Interviewer: The target is a killer toxin Kp4 domain-containing protein, or possibly one domain of it, and the binder is an antibody Fv.

Target sequence: MVAIATVAGSVFGFFDSCNGSFRCDKGMSISCKGAFNRFNDDTVYNSFTSRTNHDCAAIYRCDGDFPSLTGRQLKDLFAPIYAGQGCTSCGSHAFNGGSCEVTLNFCSNCLDSGNPN

Starting design: VH: DVQLQESGPSLVKPSQTLSLTCSVTGDSDDAIVWSWIRKFPGNRLEYMGYVNRSGDAYYNPSLKSRISITRDTSKNQYYLDLNSVTTEDTATYYCANEDFDYWGQGTLVTVSA VL: DIVLTQSPATLSVTPGNSVSLSCRASQSGFFPFHWYQQKSHESPRLLIKYIGILESGIPSRFRGRGRGTRFRLSINSVETEDFGMYFCQQRHRKMVTFGGGTKLEIK

Here is the predicted structure of the unmutated complex.
Amino acid sequence: MVAIATVAGSVFGFFDSCNGSFRCDKGMSISCKGAFNRFNDDTVYNSFTSRTNHDCAAIYRCDGDFPSLTGRQLKDLFAPIYAGQGCTSCGSHAFNGGSCEVTLNFCSNCLDSGNPN
Amino acid sequence: DVQLQESGPSLVKPSQTLSLTCSVTGDSDDAIVWSWIRKFPGNRLEYMGYVNRSGDAYYNPSLKSRISITRDTSKNQYYLDLNSVTTEDTATYYCANEDFDYWGQGTLVTVSA
Amino acid sequence: DIVLTQSPATLSVTPGNSVSLSCRASQSGFFPFHWYQQKSHESPRLLIKYIGILESGIPSRFRGRGRGTRFRLSINSVETEDFGMYFCQQRHRKMVTFGGGTKLEIK
Repeated sequence: MVAIATVAGSVFGFFDSCNGSFRCDKGMSISCKGAFNRFNDDTVYNSFTSRTNHDCAAIYRCDGDFPSLTGRQLKDLFAPIYAGQGCTSCGSHAFNGGSCEVTLNFCSNCLDSGNPN
Repeated sequence: DVQLQESGPSLVKPSQTLSLTCSVTGDSDDAIVWSWIRKFPGNRLEYMGYVNRSGDAYYNPSLKSRISITRDTSKNQYYLDLNSVTTEDTATYYCANEDFDYWGQGTLVTVSA
Repeated sequence: DIVLTQSPATLSVTPGNSVSLSCRASQSGFFPFHWYQQKSHESPRLLIKYIGILESGIPSRFRGRGRGTRFRLSINSVETEDFGMYFCQQRHRKMVTFGGGTKLEIK
């Protein structure tokens, strides 16, 4: 039997946030929506995968085991950043018990990363 | 493209103020913050702070009592003043933009009696 | 304050072999994390943004990964132009922290 001690803040990790680069501004929401819409609905994506549109990167990342997610599922995870969280530019949404996140942030000259569309 | 170049004295005596200028050319007025970073002998990098578009500055707490970072928008120049220097302030000084994707060439400043 | 601890301090490798450089953060969570290369007599050069996104112009033999507070930079089949210093970096709000660096040198 493994004794799991309860320690405040020790498990992880990811949390909802509207933080980002100094260059994040309200105009970026258009670029960032374009970025996460570059995930193809029917493609299955792995952690770490990112897609860039103009000056925004949309990033899917997990610590450890990850669900295989379709682009449609990823879009549904990115969209709350602007809706329910109320972020205006950049931000992150944690999911999968806090072991995964999707992030929108400023990223100029950035290549797409991860498995292909 | 943006280019940055540091300029100033290469030798400063202890207790004096180290004053450096970062001159920015190219498409420079888009920057939101400009930062100063230094590299000590032995290759350790230390973030010193920034000045933003409005002239507001942030300083590394370890330097807060001695440092001033300012800008002159008409000249597209950014300034570092480090007061009361000691030999421990000997380093190569860099300026960089907010995301550190553009760096100056660096200028070595030696603090020696 | 985030402290970034890089290891090893020096890594000797024969060109053609692969290497992995480590960086450990003192705090968990997603904070912007980047890798820089600095060759002798040059300014630092941004290699990788946000753990694993290559900057344009960086060869695909470079790969960044991260899990929890542990981050890695891998270089497959090291080439002679890859030797130099490598630094990890994180930003927490207004403060920026660099790791102590790893020197990649020819064996």

Where does the antibody sit?

Designer: Across a helix bearing the target's Phe22 and Arg23, a strand surface including Ile59, Arg61 and Phe106, and the loop from Cys107 to Gly114. Structures and effects on binding are all computed predictions, not measurements. Antibody residues are marked VH or VL and numbered sequentially along each chain; unmarked residues are the target's.

Interviewer: Each mutant is compared with the best design so far, the parent sequence. What does VL Ser28Thr/Ile53Met do?

Designer: VL Ser28 grazes Phe12, while VL Ile53 nestles among Phe48, Ser50, Ile59, Cys107 and Cys110. Computed binding goes down sharply, and no reliable pose emerges. That largely hydrophobic patch may prefer compact, branched isoleucine to flexible methionine, though neither mutation is tested alone.

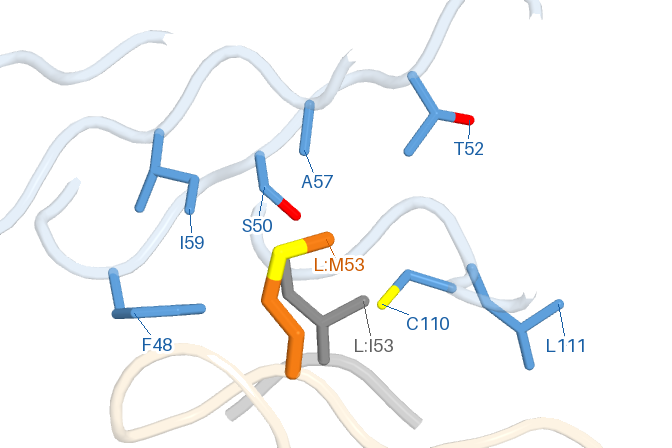
VL Ile53Met near Phe48, Ile59 and Cys110, with the old side chain gray, the new one orange and target residues blue. Only one of the repeated predictions is pictured each time, with dashes for its possible hydrogen bonds; the text follows the consensus of the predictions, so the two can differ.

Interviewer: And VH Ile32Gly/VL Gly52Ser?

Designer: VH Ile32 lies against Phe22 and Arg23, and the VL Gly52 backbone hydrogen-bonds to Ser113. The mutant scores far below the parent sequence. Its placement is uncertain, but glycine plausibly leaves the helix without its nonpolar cover.

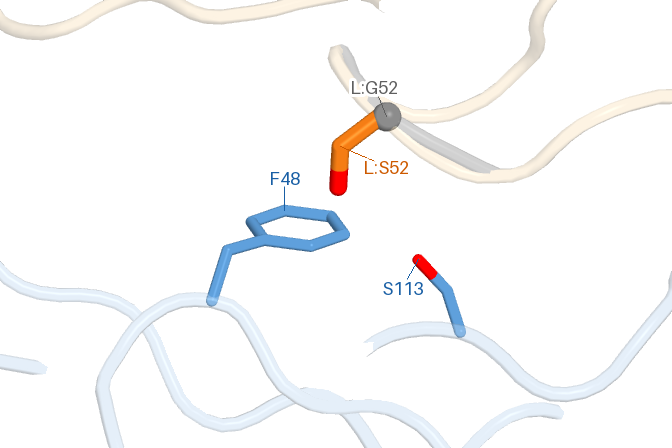
VL Gly52Ser, overlaid on the parent pose, with Phe48 and Ser113.

Interviewer: What about VL Leu54Arg/Arg91Asp?

Designer: VL Leu54 shares a backbone hydrogen bond with Leu111, and VL Arg91 just brushes Phe22. This is a large predicted loss, without a dependable structure. Either the added charge beside the backbone pairing or the charge reversal near the helix could be responsible.

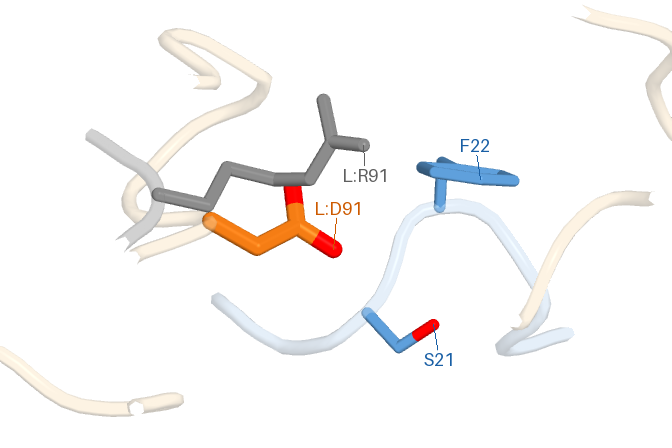
VL Arg91Asp beside Ser21 and Phe22.

Interviewer: How does VH Ile32Phe/VL Phe30Glu fare?

Designer: VH Ile32 contacts Phe22 and Arg23; VL Phe30 rests on Phe14, Glu101 and Thr103. Computed binding goes up, and this becomes the parent sequence. VH Phe32 keeps both helix contacts, while VL Glu30 has no consistent partner. Elsewhere, VL Phe31 picks up Arg61 and VL Arg67 picks up Asp63. An aromatic ring may cover the helix better, or removing one from VL may let its neighbor settle; the credit cannot be divided.

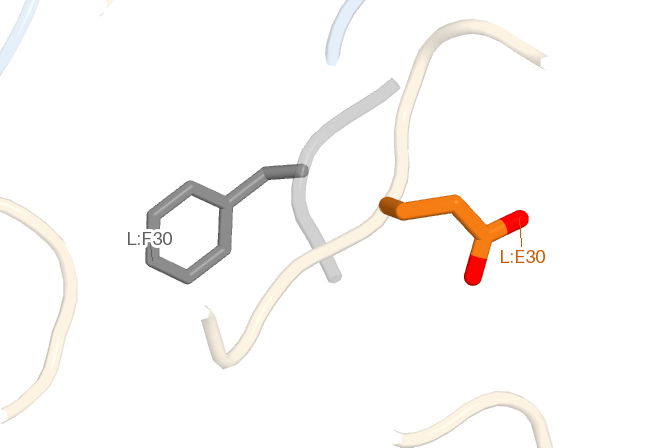
VL Phe30Glu, with the old binder overlaid on the new pose and no target residue close enough to draw.

Interviewer: What happens with VL Glu30Phe/Gly52Arg?

Designer: VL Glu30 has no stable contact, and VL Gly52 bonds to Ser113 through its backbone. The mutant is predicted to bind much worse. The restored ring meets Phe14 and Glu101, VL Arg52 leans on Phe48, and VH Asp99 gains a salt bridge to Arg23, but VL Phe31 leaves Arg61. The restored ring may hinder its neighbor, despite the added contacts.

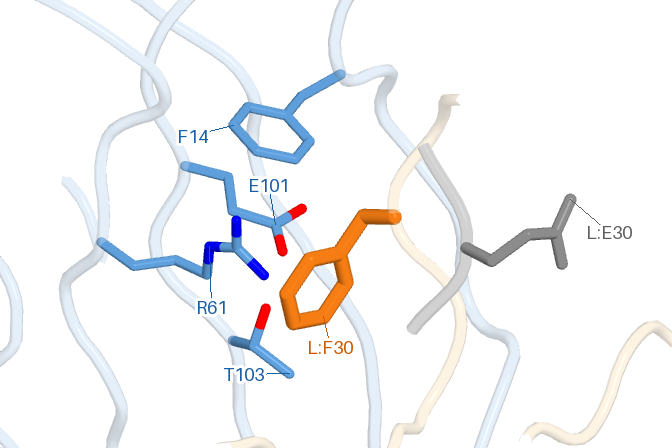
VL Glu30Phe, with the old binder overlaid on the new pose, near Phe14, Arg61 and Glu101.

Interviewer: And VH Tyr102Met/VL Ser28Asn?

Designer: Neither original residue consistently touches the target. The mutant scores below the parent sequence. The replacements make no steady contact either, but VL Phe31 trades Arg61 for Asn19, suggesting an indirect effect on loop shape.

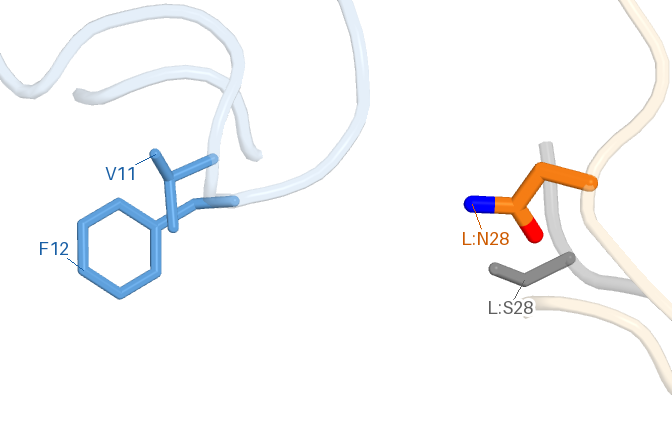
VL Ser28Asn with Val11 and Phe12.

Interviewer: What does VH Tyr50Met/VL Ser56Asn change?

Designer: VH Tyr50 sits against Phe22, while VL Ser56 touches Asn109 and pairs with its backbone. Computed binding goes far down, leaving no trustworthy pose. Phe22 may miss its aromatic partner, or the larger asparagine may disturb the backbone pairing.

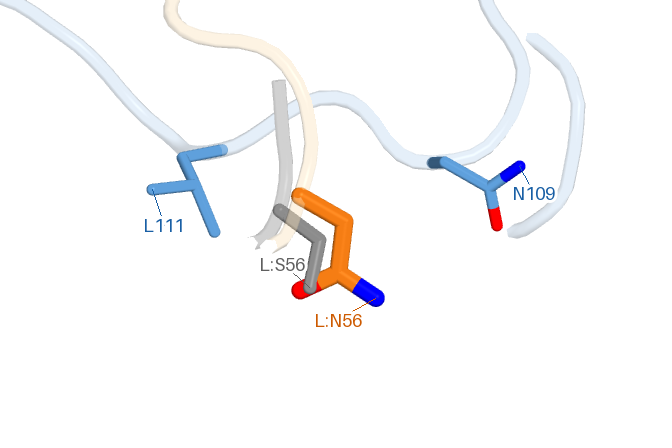
VL Ser56Asn, overlaid on the parent pose, with Asn109 and Leu111.

Interviewer: How about VL Gly52Arg/Glu55Leu?

Designer: VL Gly52 has its backbone bond to Ser113, and VL Glu55 skims the loop from Ser108 to Leu111. This is a predicted gain, and both mutations join the parent sequence. VL Arg52 lies against Phe48, VL Leu55 still only skims the loop, and VL Arg91 exchanges its Phe22 contact for a hydrogen bond to the Gly20 backbone. Arginine can stack on aromatic rings, and shedding a charge beside the loop may help. The same arginine appears in an earlier losing mutant, so it guarantees nothing alone.

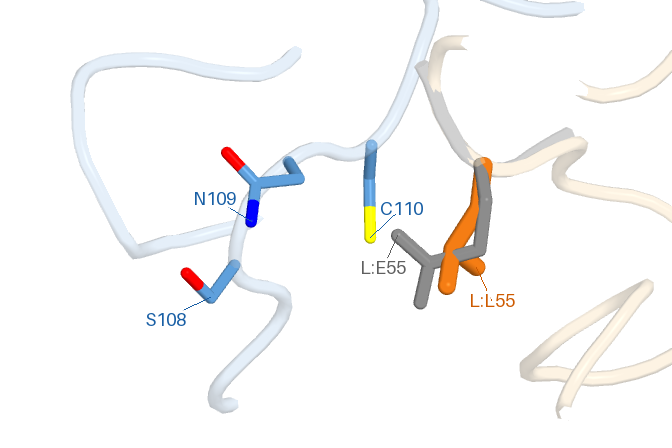
VL Glu55Leu beside Ser108, Asn109 and Cys110.

Interviewer: What comes of VL Phe31Ser/Ile51Ala?

Designer: VL Phe31 now spans Phe48, Ile59, Arg61 and Thr103, and VL Ile51 also touches Arg61. The predicted loss is large, and the antibody cannot be placed reliably. Shrinking both side chains probably strips hydrophobic cover from the strands.

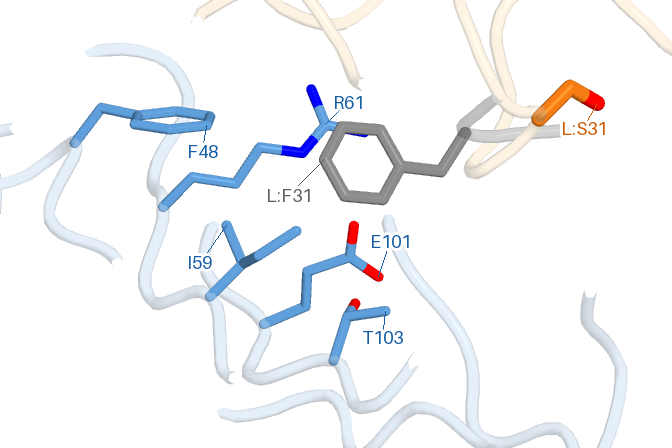
VL Phe31Ser, overlaid on the parent pose, with Phe48, Ile59, Arg61 and Thr103.

Interviewer: And VH Phe32Glu/VL Leu55Asp?

Designer: VH Phe32 covers Phe22 and Arg23, while VL Leu55 lightly touches Ser108 through Leu111. The mutant scores far below the parent sequence. VH Glu32 keeps only Phe22, forming no salt bridge with Arg23. VL Asp55 slips off Cys110, although VL Lys49 gains that contact and a bond to the Ser108 backbone. The acids may give up favorable interactions with water for little return.

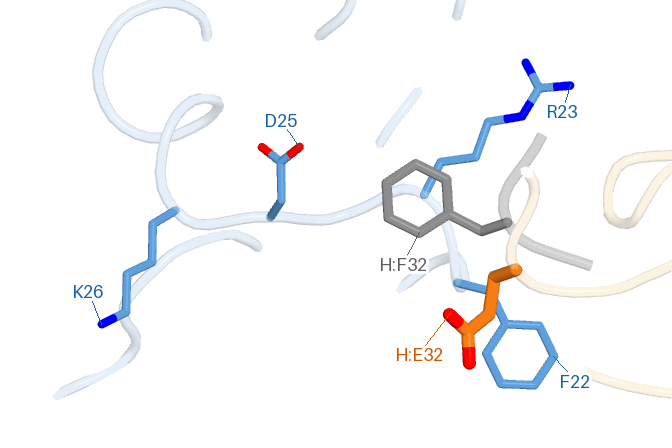
VH Phe32Glu near Phe22, Arg23, Asp25 and Lys26.

Interviewer: What is the prediction for VL Tyr50Leu/Arg52Lys?

Designer: VL Tyr50 contacts Ile59, Asn105, Phe106 and Cys107, hydrogen-bonding to Asn105 and the Phe106 backbone. VL Arg52 rests on Phe48. Computed binding goes down steeply, with no credible pose. Lysine preserves the charge, so suspicion falls on losing tyrosine's ring and hydroxyl, though arginine's flat tip may matter too.

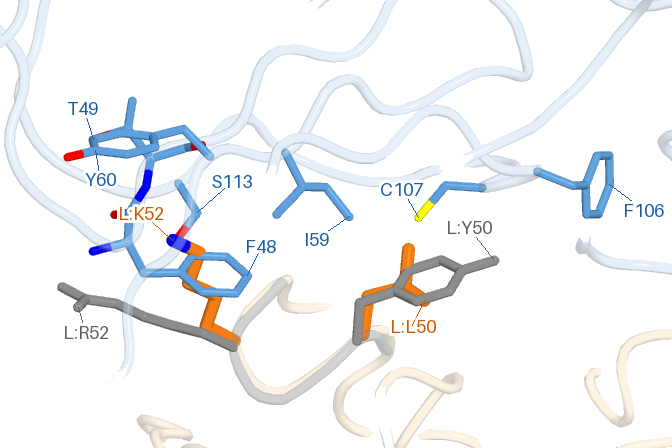
VL Tyr50Leu/Arg52Lys, overlaid on the parent pose, with Phe48, Ile59, Phe106 and Cys107.

Interviewer: And for VH Tyr50Gly/Asp99Tyr?

Designer: VH Tyr50 touches Phe22; VH Asp99 hydrogen-bonds to Ser21 and lies against Phe106. This mutant is predicted to bind far worse, and its docking is unresolved. It may open a gap beside Phe22 while crowding the space near Ser21.

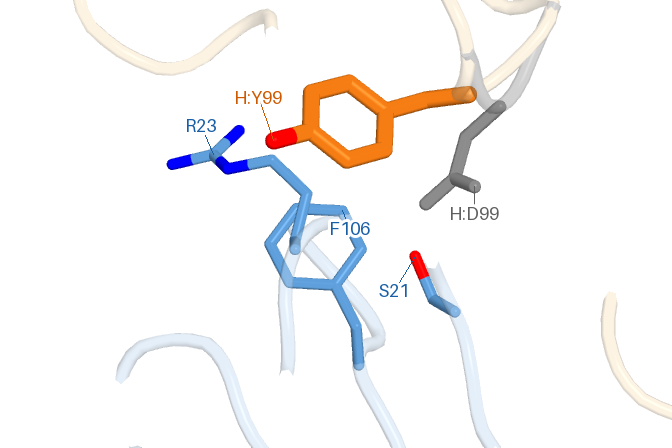
VH Asp99Tyr, overlaid on the parent pose, with Ser21, Arg23 and Phe106.

Interviewer: How does VL Phe31Ser/Arg52Asn compare?

Designer: Both original residues touch Phe48, and VL Phe31 also reaches Ile59, Arg61 and Thr103. There is a large predicted loss. The pose shifts and VL Ser31 has no lasting contact, while VL Ile53 loses Phe48 and VL Arg91 loses Gly20. VL Asn52 touches Phe48 and hydrogen-bonds to its backbone and to Ser113, but those bonds apparently cannot replace the lost packing.

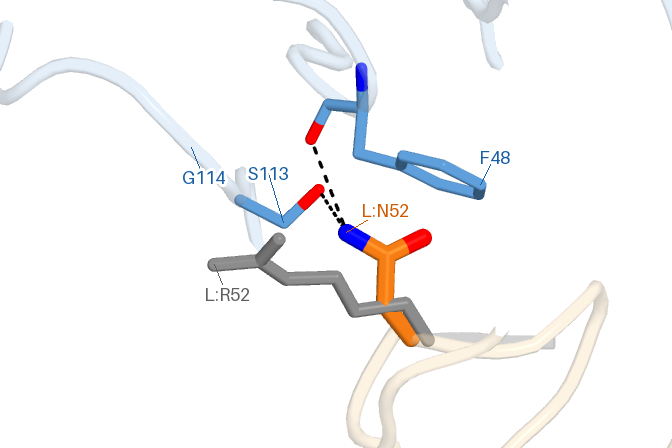
VL Arg52Asn with Phe48, Ser113 and Gly114.

Interviewer: What about VL Tyr50Trp/Arg52Gln?

Designer: VL Tyr50 both packs and hydrogen-bonds around Asn105 and Phe106, and VL Arg52 meets Phe48. The mutant scores far below the parent sequence. Tryptophan retains Ile59, Asn105, Cys107 and the Phe106 backbone bond, but loses the Asn105 hydrogen bond and Phe106 packing. Glutamine still touches Phe48. Precise fit or charge may matter, but these modest contact changes do not fully explain the drop.

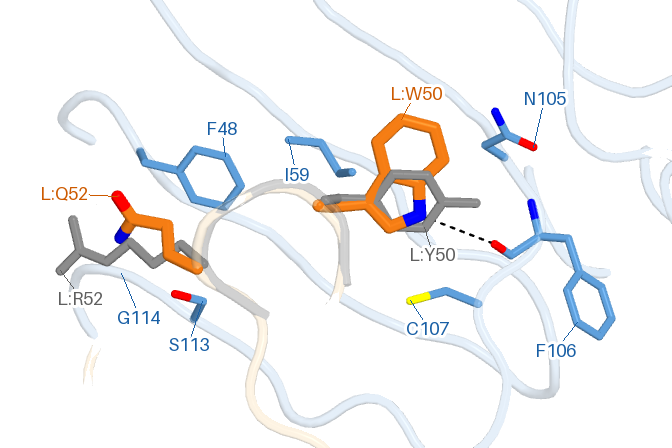
VL Tyr50Trp/Arg52Gln among Phe48, Ile59, Asn105, Phe106 and Cys107.

Interviewer: What does VH Glu98Ser/Asp99Leu do?

Designer: VH Glu98 presses against Phe22 and Arg23, forming a salt bridge with the latter, and VH Asp99 engages Ser21 and Phe106. Computed binding goes down heavily, and no convincing complex appears. Removing both acids probably deprives Arg23 and Ser21 of their polar partners.

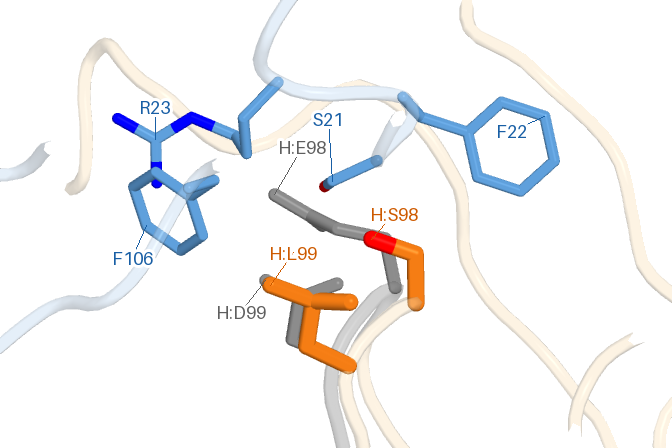
VH Glu98Ser/Asp99Leu, overlaid on the parent pose, with Ser21, Phe22, Arg23 and Phe106.

Interviewer: And VH Asp30Ser/VL Phe31Ser?

Designer: VH Asp30 only grazes Arg23, whereas VL Phe31 covers Phe48, Ile59, Arg61 and Thr103. The mutant is predicted to bind much worse and has no reliable pose. Every mutant containing VL Phe31Ser fares badly, which implicates the ring, although another mutation always accompanies it.

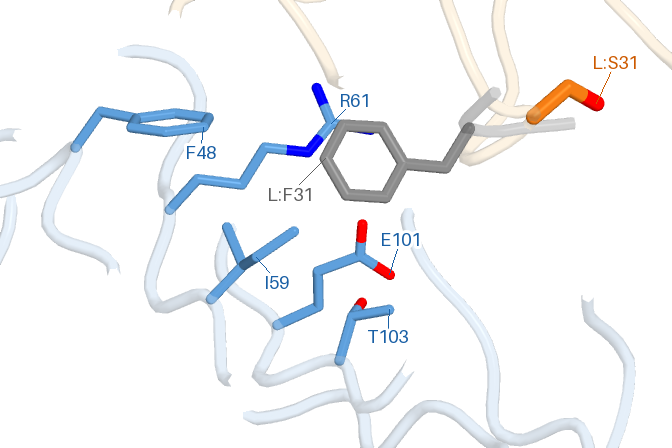
VL Phe31Ser, overlaid on the parent pose, near Phe48, Ile59, Arg61 and Thr103.

Interviewer: How about VH Asp99Val/VL Gln27His?

Designer: VH Asp99 bonds to Ser21 and touches Phe106, and VL Gln27 rests against Ser10. The result is a large predicted loss with uncertain geometry. Valine's side chain cannot hydrogen-bond to Ser21, a plausible cause, though the histidine may contribute.

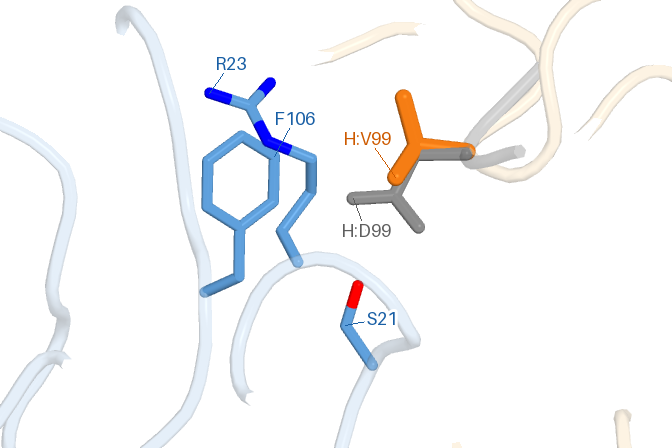
VH Asp99Val, overlaid on the parent pose, with Ser21, Arg23 and Phe106.

Interviewer: What happens with VH Asp99Gly/VL Tyr50Leu?

Designer: Both original residues contact Phe106, with VH Asp99 bonding to Ser21 and VL Tyr50 to Asn105 and the Phe106 backbone. Computed binding goes far down, without a dependable pose. The two chains probably lose their hold around Phe106 together.

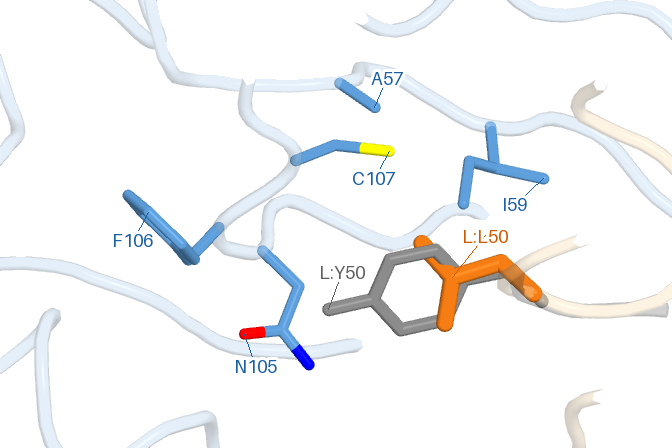
VL Tyr50Leu, overlaid on the parent pose, with Ile59, Asn105, Phe106 and Cys107.

Interviewer: Which design comes out best?

Designer: The one carrying VH Ile32Phe and VL Phe30Glu/Gly52Arg/Glu55Leu. It is predicted to bind far better than the start, with a confidently modelled interface in which VL Glu30 now hydrogen-bonds to Asn19.

Its sequence: VH: DVQLQESGPSLVKPSQTLSLTCSVTGDSDDAFVWSWIRKFPGNRLEYMGYVNRSGDAYYNPSLKSRISITRDTSKNQYYLDLNSVTTEDTATYYCANEDFDYWGQGTLVTVSA VL: DIVLTQSPATLSVTPGNSVSLSCRASQSGEFPFHWYQQKSHESPRLLIKYIRILLSGIPSRFRGRGRGTRFRLSINSVETEDFGMYFCQQRHRKMVTFGGGTKLEIK

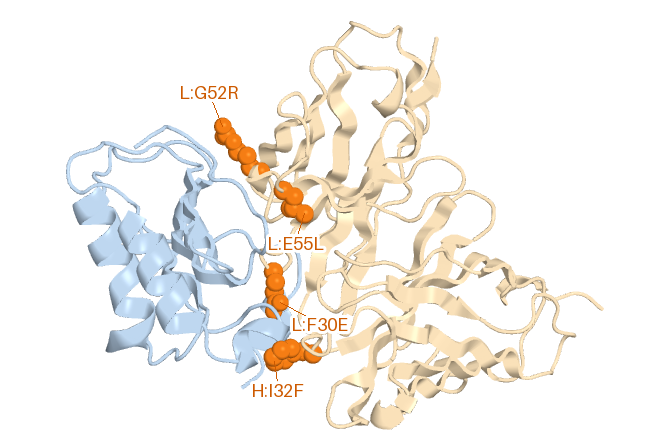
The whole final complex, with the target pale blue, the binder pale orange and side chains that differ from the start as orange spheres.

Interviewer: What does this target want from a binder?

Designer: At the helix, the predictions favor nonpolar and aromatic cover for Phe22 from VH Phe32, VH Val33 and VH Tyr50, with acids alongside: VH Glu98 for Arg23 and VH Asp99 for Ser21. Across the strands and Phe48, they favor a ring at VL 31, branched hydrophobic side chains at VL 51 and VL 53, and tyrosine at VL 50, which combines packing with hydrogen bonds. VL Leu54 and VL Ser56 hold the target loop backbone to backbone.

The predicted gains come in pairs, so the evidence supports keeping VH Phe32 with VL Glu30, and VL Arg52 with VL Leu55. Preferences at single positions remain inferences. The predictions argue against shrinking the aromatic residues on the helix and strands, replacing the VH acids that face Arg23 and Ser21, or putting acids at VH 32 and VL 55 together. Even swaps that look conservative fare poorly in the mutants that alter VL Tyr50 or VL Ile53.